Mutating a nanobody against a DUF1508 protein

The target is a DUF1508 domain-containing protein from Gammaproteobacteria.

Target sequence: MSRFELNKSDDGKFNFSLKGDNGETLLVNSKPYFSKGSAMSDISSIRNNCEYEDRYERKEANGKYFFNLQAANHAVLGVSEEYPNEQMLEDAIALAKSQGTTGDIQASA

Starting nanobody, numbered sequentially along the chain: QVQLQESGGGLVQAGGSLRLSCAASGSISGILWMGWYRQAPGKQREFVAISADGDIQLAGSVKGRFTISRDNAKNTVYLQMNSLEPEDTAVYYCNVWYYGKSYWGQGTQVTVSA

The two are predicted to dock like this:
Amino acid sequence: MSRFELNKSDDGKFNFSLKGDNGETLLVNSKPYFSKGSAMSDISSIRNNCEYEDRYERKEANGKYFFNLQAANHAVLGVSEEYPNEQMLEDAIALAKSQGTTGDIQASA
Amino acid sequence: QVQLQESGGGLVQAGGSLRLSCAASGSISGILWMGWYRQAPGKQREFVAISADGDIQLAGSVKGRFTISRDNAKNTVYLQMNSLEPEDTAVYYCNVWYYGKSYWGQGTQVTVSA
């Protein structure tokens, strides 16, 4: 089952990841969170935005491919891992669209 | 990998000013969140300020006295510390957050004498 994982790190910041059905990391936070509530709010926004093609900004750097997921107002909600080619990038986007609506959150903080 | 180089600490009288700087280098393809924490003797490390992509956050205890700024072309963050008080005495650590990882400088001593 896909899920969000939310953790507090030693620097006092909160981080999340979206884990796909096979345990692959599909999204991580693109900014540090200083409260659990702000991280949870952006997780909720991901659920509401991840199904829509126009919320994905495709990027390339250093021969690697990745994407940003954005809200309708262009606020960045999350960022992917780096992929070696465009096909893997598109496959990851398809998984984020289908699996990012999960209501499951595993929080360790 | 991100590497940090800090500078700018020292001894200053109460009411004085100091400016800290921290430059990040390495394989950087995304947005860095750069800022400062401090640790006074016998206390836990505490947040001071952070900046990235136009966003700025400052700890309430330093608002109005400290300013954070960046030179994005050099991946360098600056902390301007004005109206310094003895309570600001601490080791100041540069902190860089890059996609879930924090990187720390070695620290620079700031001492504010009464």

All structures and binding changes here come from computer prediction, and none has been measured in the lab.

The first mutant is Trp97Glu, in the nanobody's CDR3 loop. The parent, meaning the best design so far, has no reliable placement on the target, so Trp97 has no known partners. The mutation is computed to be unfavorable. The mutant has no reliable placement either, which leaves no contacts to explain the result.

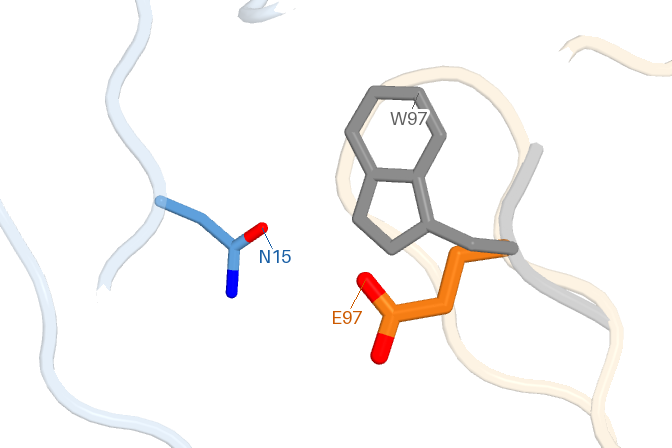
Trp97Glu near target Asn15, with the parent laid onto the mutant's pose; in the close-ups the old side chain is gray, the new one orange and target residues blue. Here and below, any dashes link polar atoms that lie close in one sampled model; some don't hold up in repeat predictions, and the text doesn't count them.

Asn95Arg + Ser102Gly changes two small polar residues in CDR3, neither with established contacts. Predicted affinity decreases, and the binding mode stays uncertain. One mutation adds a long, positively charged side chain and the other removes a hydroxyl group, but their effects cannot be separated here.

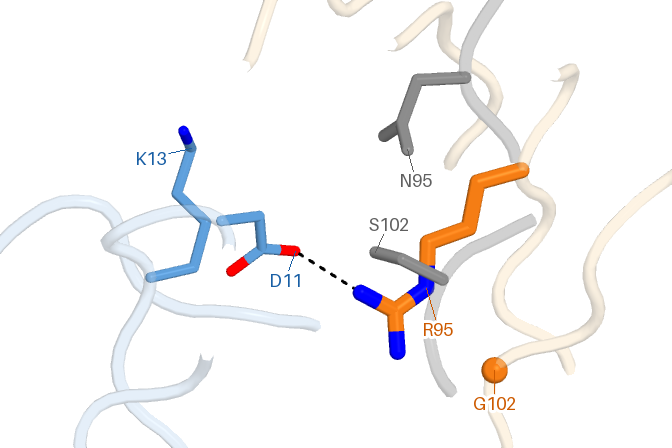
Asn95Arg + Ser102Gly, with target Asp11 and Lys13.

In CDR2, Ile50Leu replaces a residue whose partners are likewise unknown. The result is a predicted loss. Leucine is the same size as isoleucine and branches one carbon farther from the backbone, but without a trustworthy complex we cannot say whether that shape is the cause.

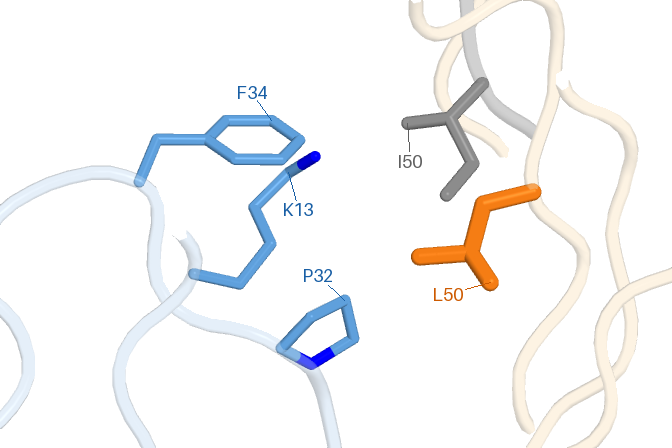
Ile50Leu, with target Lys13, Pro32 and Phe34.

Asn95Phe puts an aromatic ring in place of a CDR3 amide that has no assigned contacts. This is computed to be unfavorable. The side chain can no longer form hydrogen bonds, although the complex is too uncertain to connect that to the outcome.

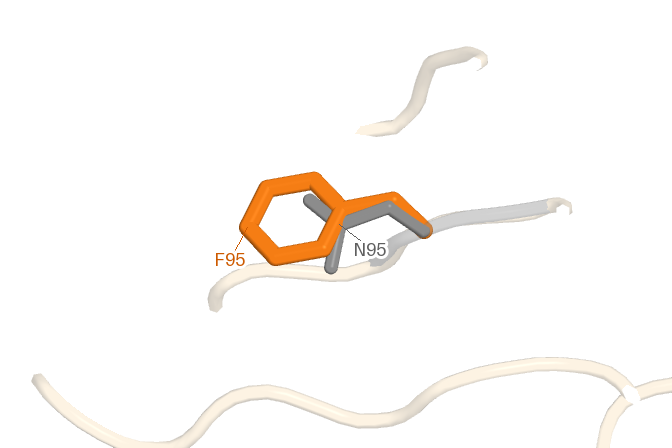
Asn95Phe, with the parent laid onto the mutant's pose and no target residue near enough to draw.

Trp97Ser trades the large CDR3 ring, still without known partners, for a small polar group. Predicted affinity decreases. No dependable binding mode appears, so the reason remains open, and the starting sequence is still the parent.

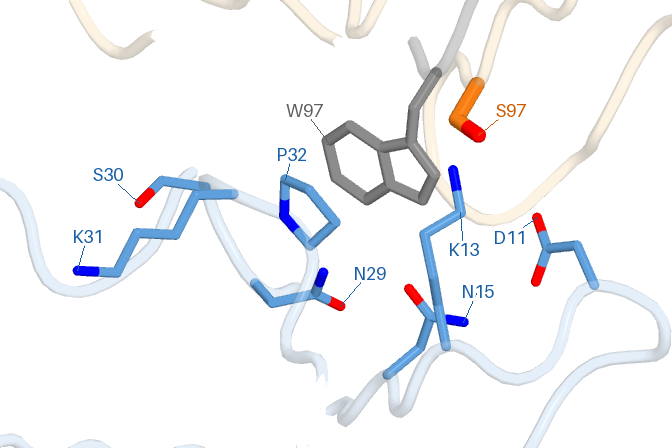
Trp97Ser, with target Asn15 and the stretch from Asn29 to Pro32.

Next comes Tyr99Arg, at another CDR3 residue with no established contacts. It gives a predicted gain and becomes the parent. The nanobody now has a well-defined position, in which Arg99 lies against target Phe66 and Glu82 and hydrogen bonds to the backbone of target Ser80. A long, positive side chain with several hydrogen bond donors plausibly suits this acidic part of the target, which also includes Glu81.

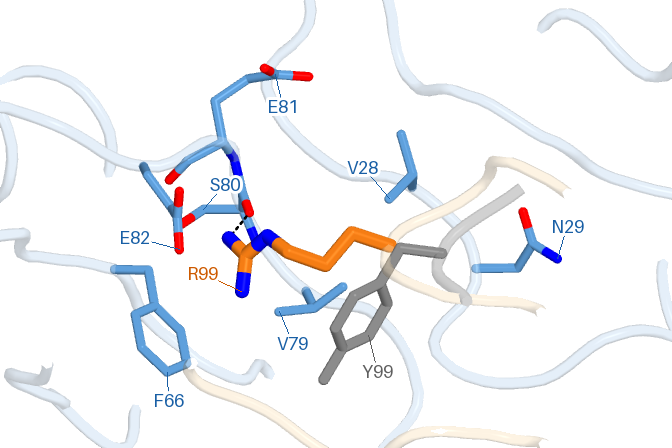
Tyr99Arg, with target Phe66, Ser80, Glu81 and Glu82.

With that parent, we return to position 97 for Trp97Leu. The tryptophan hydrogen bonds to target Asn15 and rests against target Asn29, Ser30, Lys31 and Pro32. The mutation is computed to be favorable and is kept. Leu97 touches only Lys31 and Pro32, but other nanobody residues make new contacts: Ile31 meets target Val76, Ile50 meets target Pro32, and Trp33 hydrogen bonds to the backbone of target Ser30. A smaller side chain that is still hydrophobic may let the neighboring loops settle closer. Glutamate and serine, tried in the starting sequence, are smaller too but lack that character.

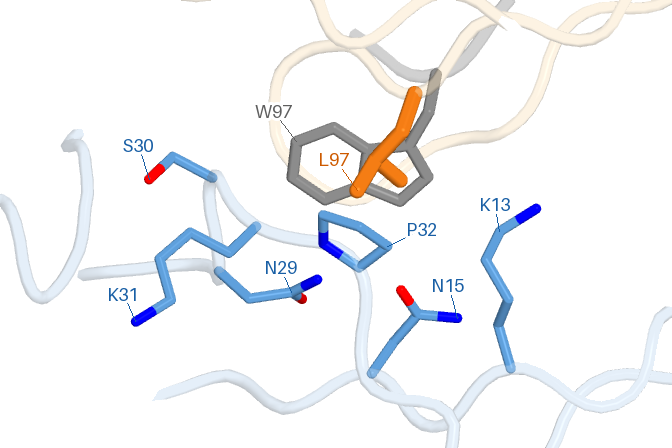
Trp97Leu, with target Asn15, Asn29, Ser30, Lys31 and Pro32.

Tyr98Ser shortens a CDR3 residue that only grazes target Glu82. A large predicted loss follows, and the nanobody can no longer be placed reliably. So faint a contact does not explain this. Bulk at position 98 may instead support the shape of the loop.

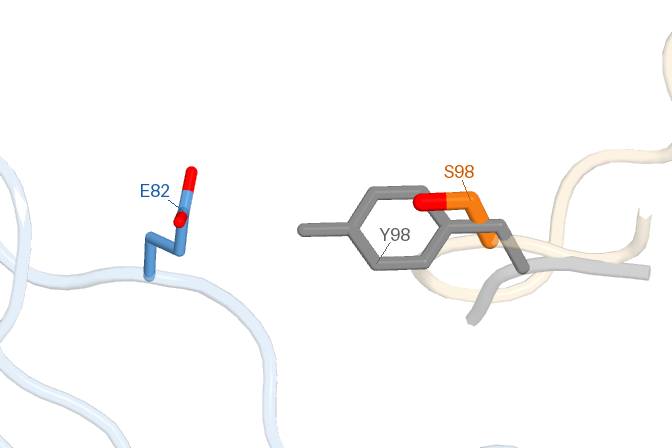
Tyr98Ser near target Glu82, with the mutant laid onto the parent's pose.

Gly100Ala adds a methyl group where the CDR3 backbone hydrogen bonds to the backbone of target Asn29. Predicted affinity increases, and the mutation is carried forward. Ala100 retains the hydrogen bond and also touches target Asn15 and Val28. The methyl probably fills a small space, and because alanine is less flexible than glycine, it may also steady the backbone pairing.

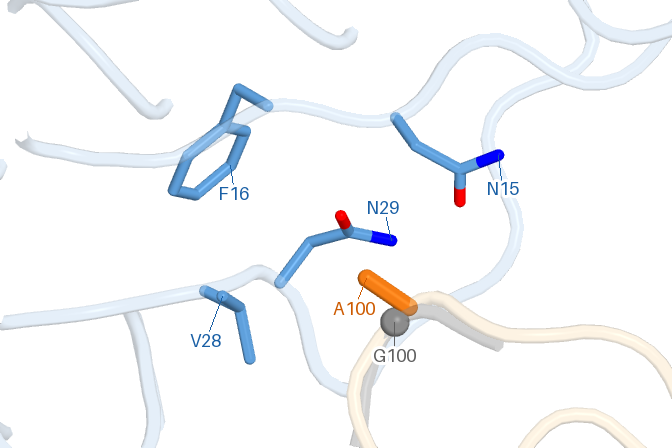
Gly100Ala, with target Asn15, Phe16, Val28 and Asn29.

Ile50Val removes one carbon from the CDR2 side chain that now rests on target Pro32. This is computed to be strongly unfavorable, and the binding mode becomes uncertain. Valine may be too short to reach the proline ring. Length is unlikely to be the whole story, since leucine also gave a predicted loss, albeit in the starting sequence.

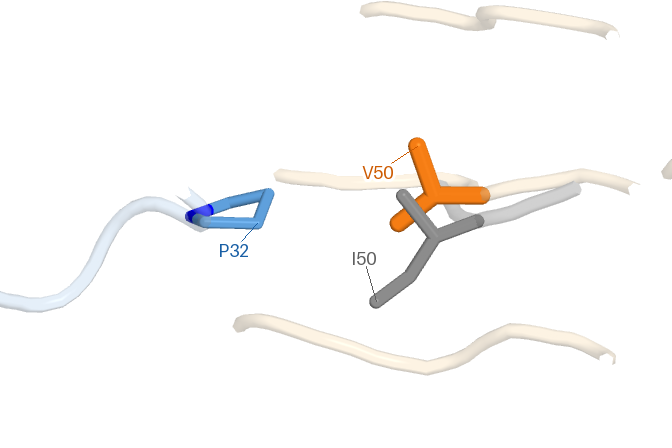
Ile50Val near target Pro32, with the mutant laid onto the parent's pose.

Tyr98Leu + Ser102Asp alters two CDR3 residues. In the parent, Tyr98 brushes target Glu82, and Ser102 hydrogen bonds to target Asp11 and Lys13. The pair brings a predicted gain, and both mutations are kept. Leu98 has no consistent target contact, while Asp102 forms a salt bridge with Lys13 despite sitting near the like charge of Asp11. Nanobody Ile31 loses a contact with target Ser30, and nanobody Tyr37 loses a hydrogen bond to the Asp11 backbone. The salt bridge may outweigh these costs, and leucine may supply bulk that serine could not, but neither mutation is tested alone.

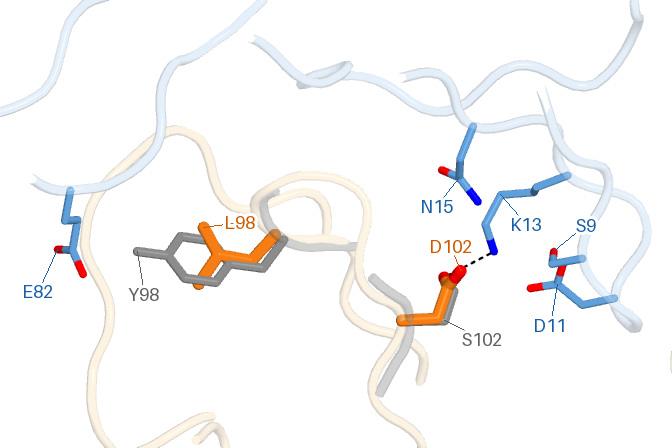
Tyr98Leu + Ser102Asp, with target Asp11, Lys13 and Glu82.

Moving to CDR1, Ile28Leu changes a residue in marginal contact with target Asn62. It is computed to be favorable and joins the parent. Leu28 itself has no lasting contact with the target. Its neighbor, nanobody Ser29, gives up a hydrogen bond to target Glu82 and forms one to Asn62, while nanobody Arg99 loses a contact with target Val79. The benefit may therefore be indirect, arising from a shift in the loop.

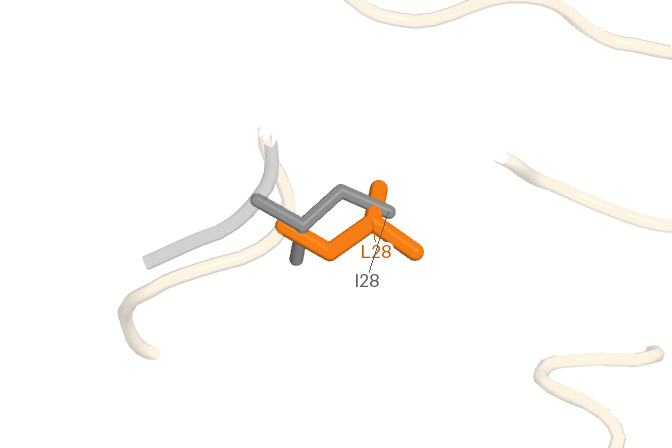
Ile28Leu, with no target residue close enough to be drawn.

Ala100Tyr enlarges the CDR3 residue that sits against target Asn15 and Val28 and pairs with the Asn29 backbone. Predicted affinity decreases sharply, and the complex is no longer well defined. A space that accepts a methyl group probably cannot hold an aromatic ring without pushing the two backbones apart.

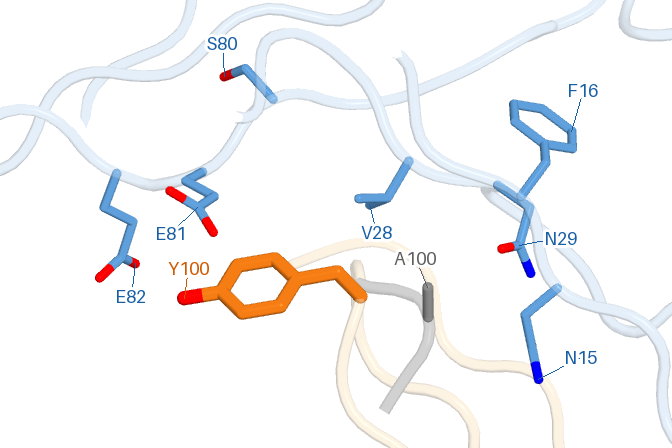
Ala100Tyr, with target Asn15, Phe16, Val28, Asn29 and Glu82.

Arg99Lys exchanges one positive residue for another in CDR3. In the current parent, the arginine lies along target Glu82, forms a salt bridge with it and hydrogen bonds to the Ser80 backbone. The outcome is a large predicted loss. Lys99 keeps the salt bridge and touches target Val79, but the Ser80 bond is gone, as is the bond from nanobody Ser29 to target Asn62. Charge alone appears insufficient. Arginine's broad guanidinium group can engage two partners at once more readily than lysine's single amino group.

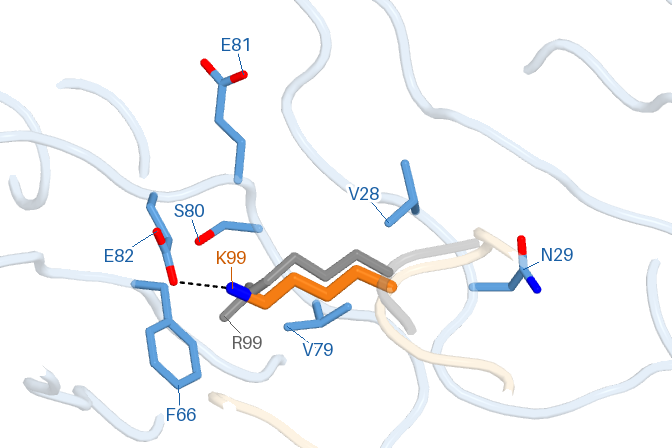
Arg99Lys, with target Val79, Ser80 and Glu82.

Asn95Arg is now made on its own, in a parent where this CDR3 asparagine hydrogen bonds to target Lys13. It is computed to be strongly unfavorable, and no reliable placement remains. Arginine would bring bulk and positive charge next to the lysine. The earlier phenylalanine is also bulky and cannot accept the hydrogen bond, so a small polar acceptor seems to suit this position.

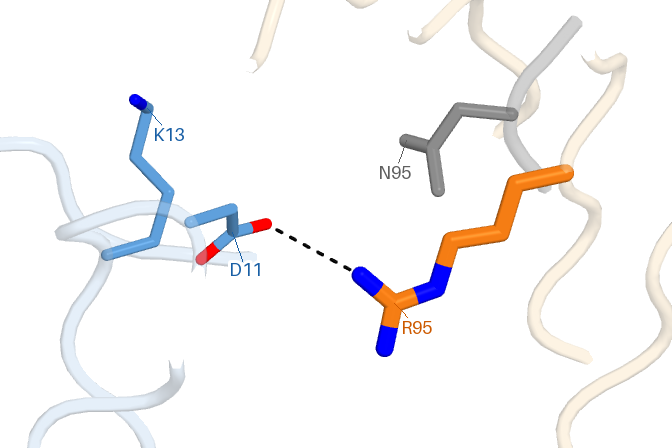
Asn95Arg, with target Asp11 and Lys13.

Ile31Gln puts a polar side chain where CDR1 rests against target Val76. Predicted affinity decreases greatly. Gln31 leaves the valine and only skims target Ser30. Nanobody Ser29 also loses its contacts with target Asn62 and Phe66 and returns to hydrogen bonding with Glu82. The hydrophobic pairing of isoleucine and valine probably helps hold the loop in position.

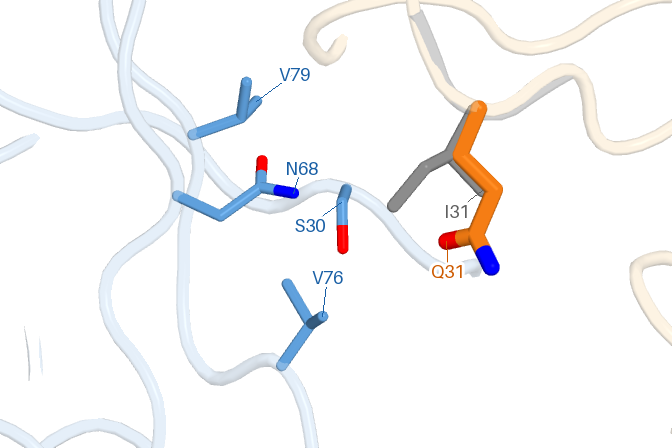
Ile31Gln, with target Ser30, Asn68, Val76 and Val79.

Ile50Met places a longer, unbranched side chain at the CDR2 contact with target Pro32. Predicted affinity is essentially unchanged, so the parent keeps isoleucine. Met50 still lies on Pro32, and nanobody Ile31 regains its contact with target Ser30. Flexible methionine may be able to cover the proline much as isoleucine does, in a way that shorter valine and differently branched leucine cannot.

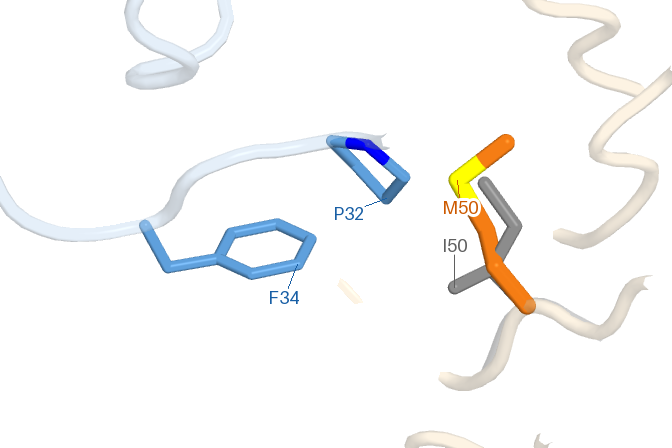
Ile50Met, with target Pro32 and Phe34.

The best design overall is Ile28Leu + Trp97Leu + Tyr98Leu + Tyr99Arg + Gly100Ala + Ser102Asp. It shows a large predicted gain over the starting nanobody, and its interface is modelled with confidence.

Final sequence: QVQLQESGGGLVQAGGSLRLSCAASGSLSGILWMGWYRQAPGKQREFVAISADGDIQLAGSVKGRFTISRDNAKNTVYLQMNSLEPEDTAVYYCNVLLRAKDYWGQGTQVTVSA

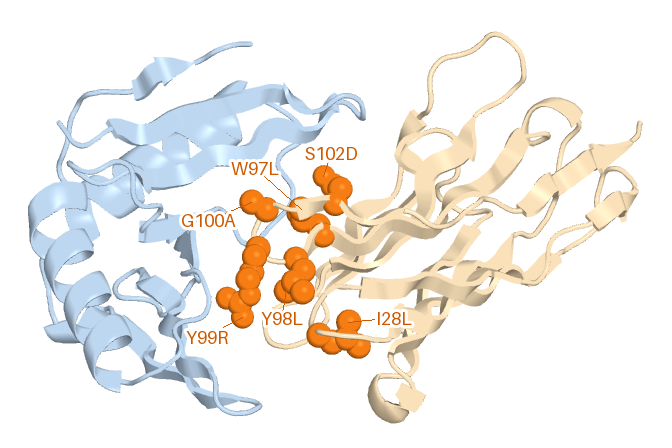
The final complex, with the target pale blue, the nanobody pale orange and the side chains that differ from the start as orange spheres.

The predictions favor a binder whose CDR3 matches several neighboring patches of this target. Position 99 prefers arginine, which reaches both target Glu82 and the Ser80 backbone. Position 100 prefers alanine, small enough to fit beside target Asn15 and Val28 while pairing with the Asn29 backbone. Target Lys13 is met by a small hydrogen bond acceptor, asparagine, at 95, and by aspartate at 102, although the evidence for aspartate comes only from a double mutant.

Around these, the predictions favor medium-sized hydrophobic side chains: leucine at 97 against target Lys31 and Pro32, isoleucine or methionine at 50 against Pro32, and isoleucine at 31 against target Val76. Leucine at 28 and a bulky residue at 98 seem to help indirectly. The rest of the modelled interface is not tested by mutation: nanobody Ser29 meets target Asn62 and Phe66, nanobody Trp33 meets Lys31 and Pro32, nanobody Phe47 and Gln57 meet target Phe34, and framework Tyr37 and Trp104 meet target Asp11, with Tyr37 also bonding to Lys13.

The changes to avoid, by these predictions, are large side chains at 95 and 100, polar replacements at 31 and 97, and serine at 98. Even the conservative-looking swaps to lysine at 99 and valine at 50 carry large predicted losses, so shape and hydrogen bonding appear to matter here along with charge and hydrophobicity.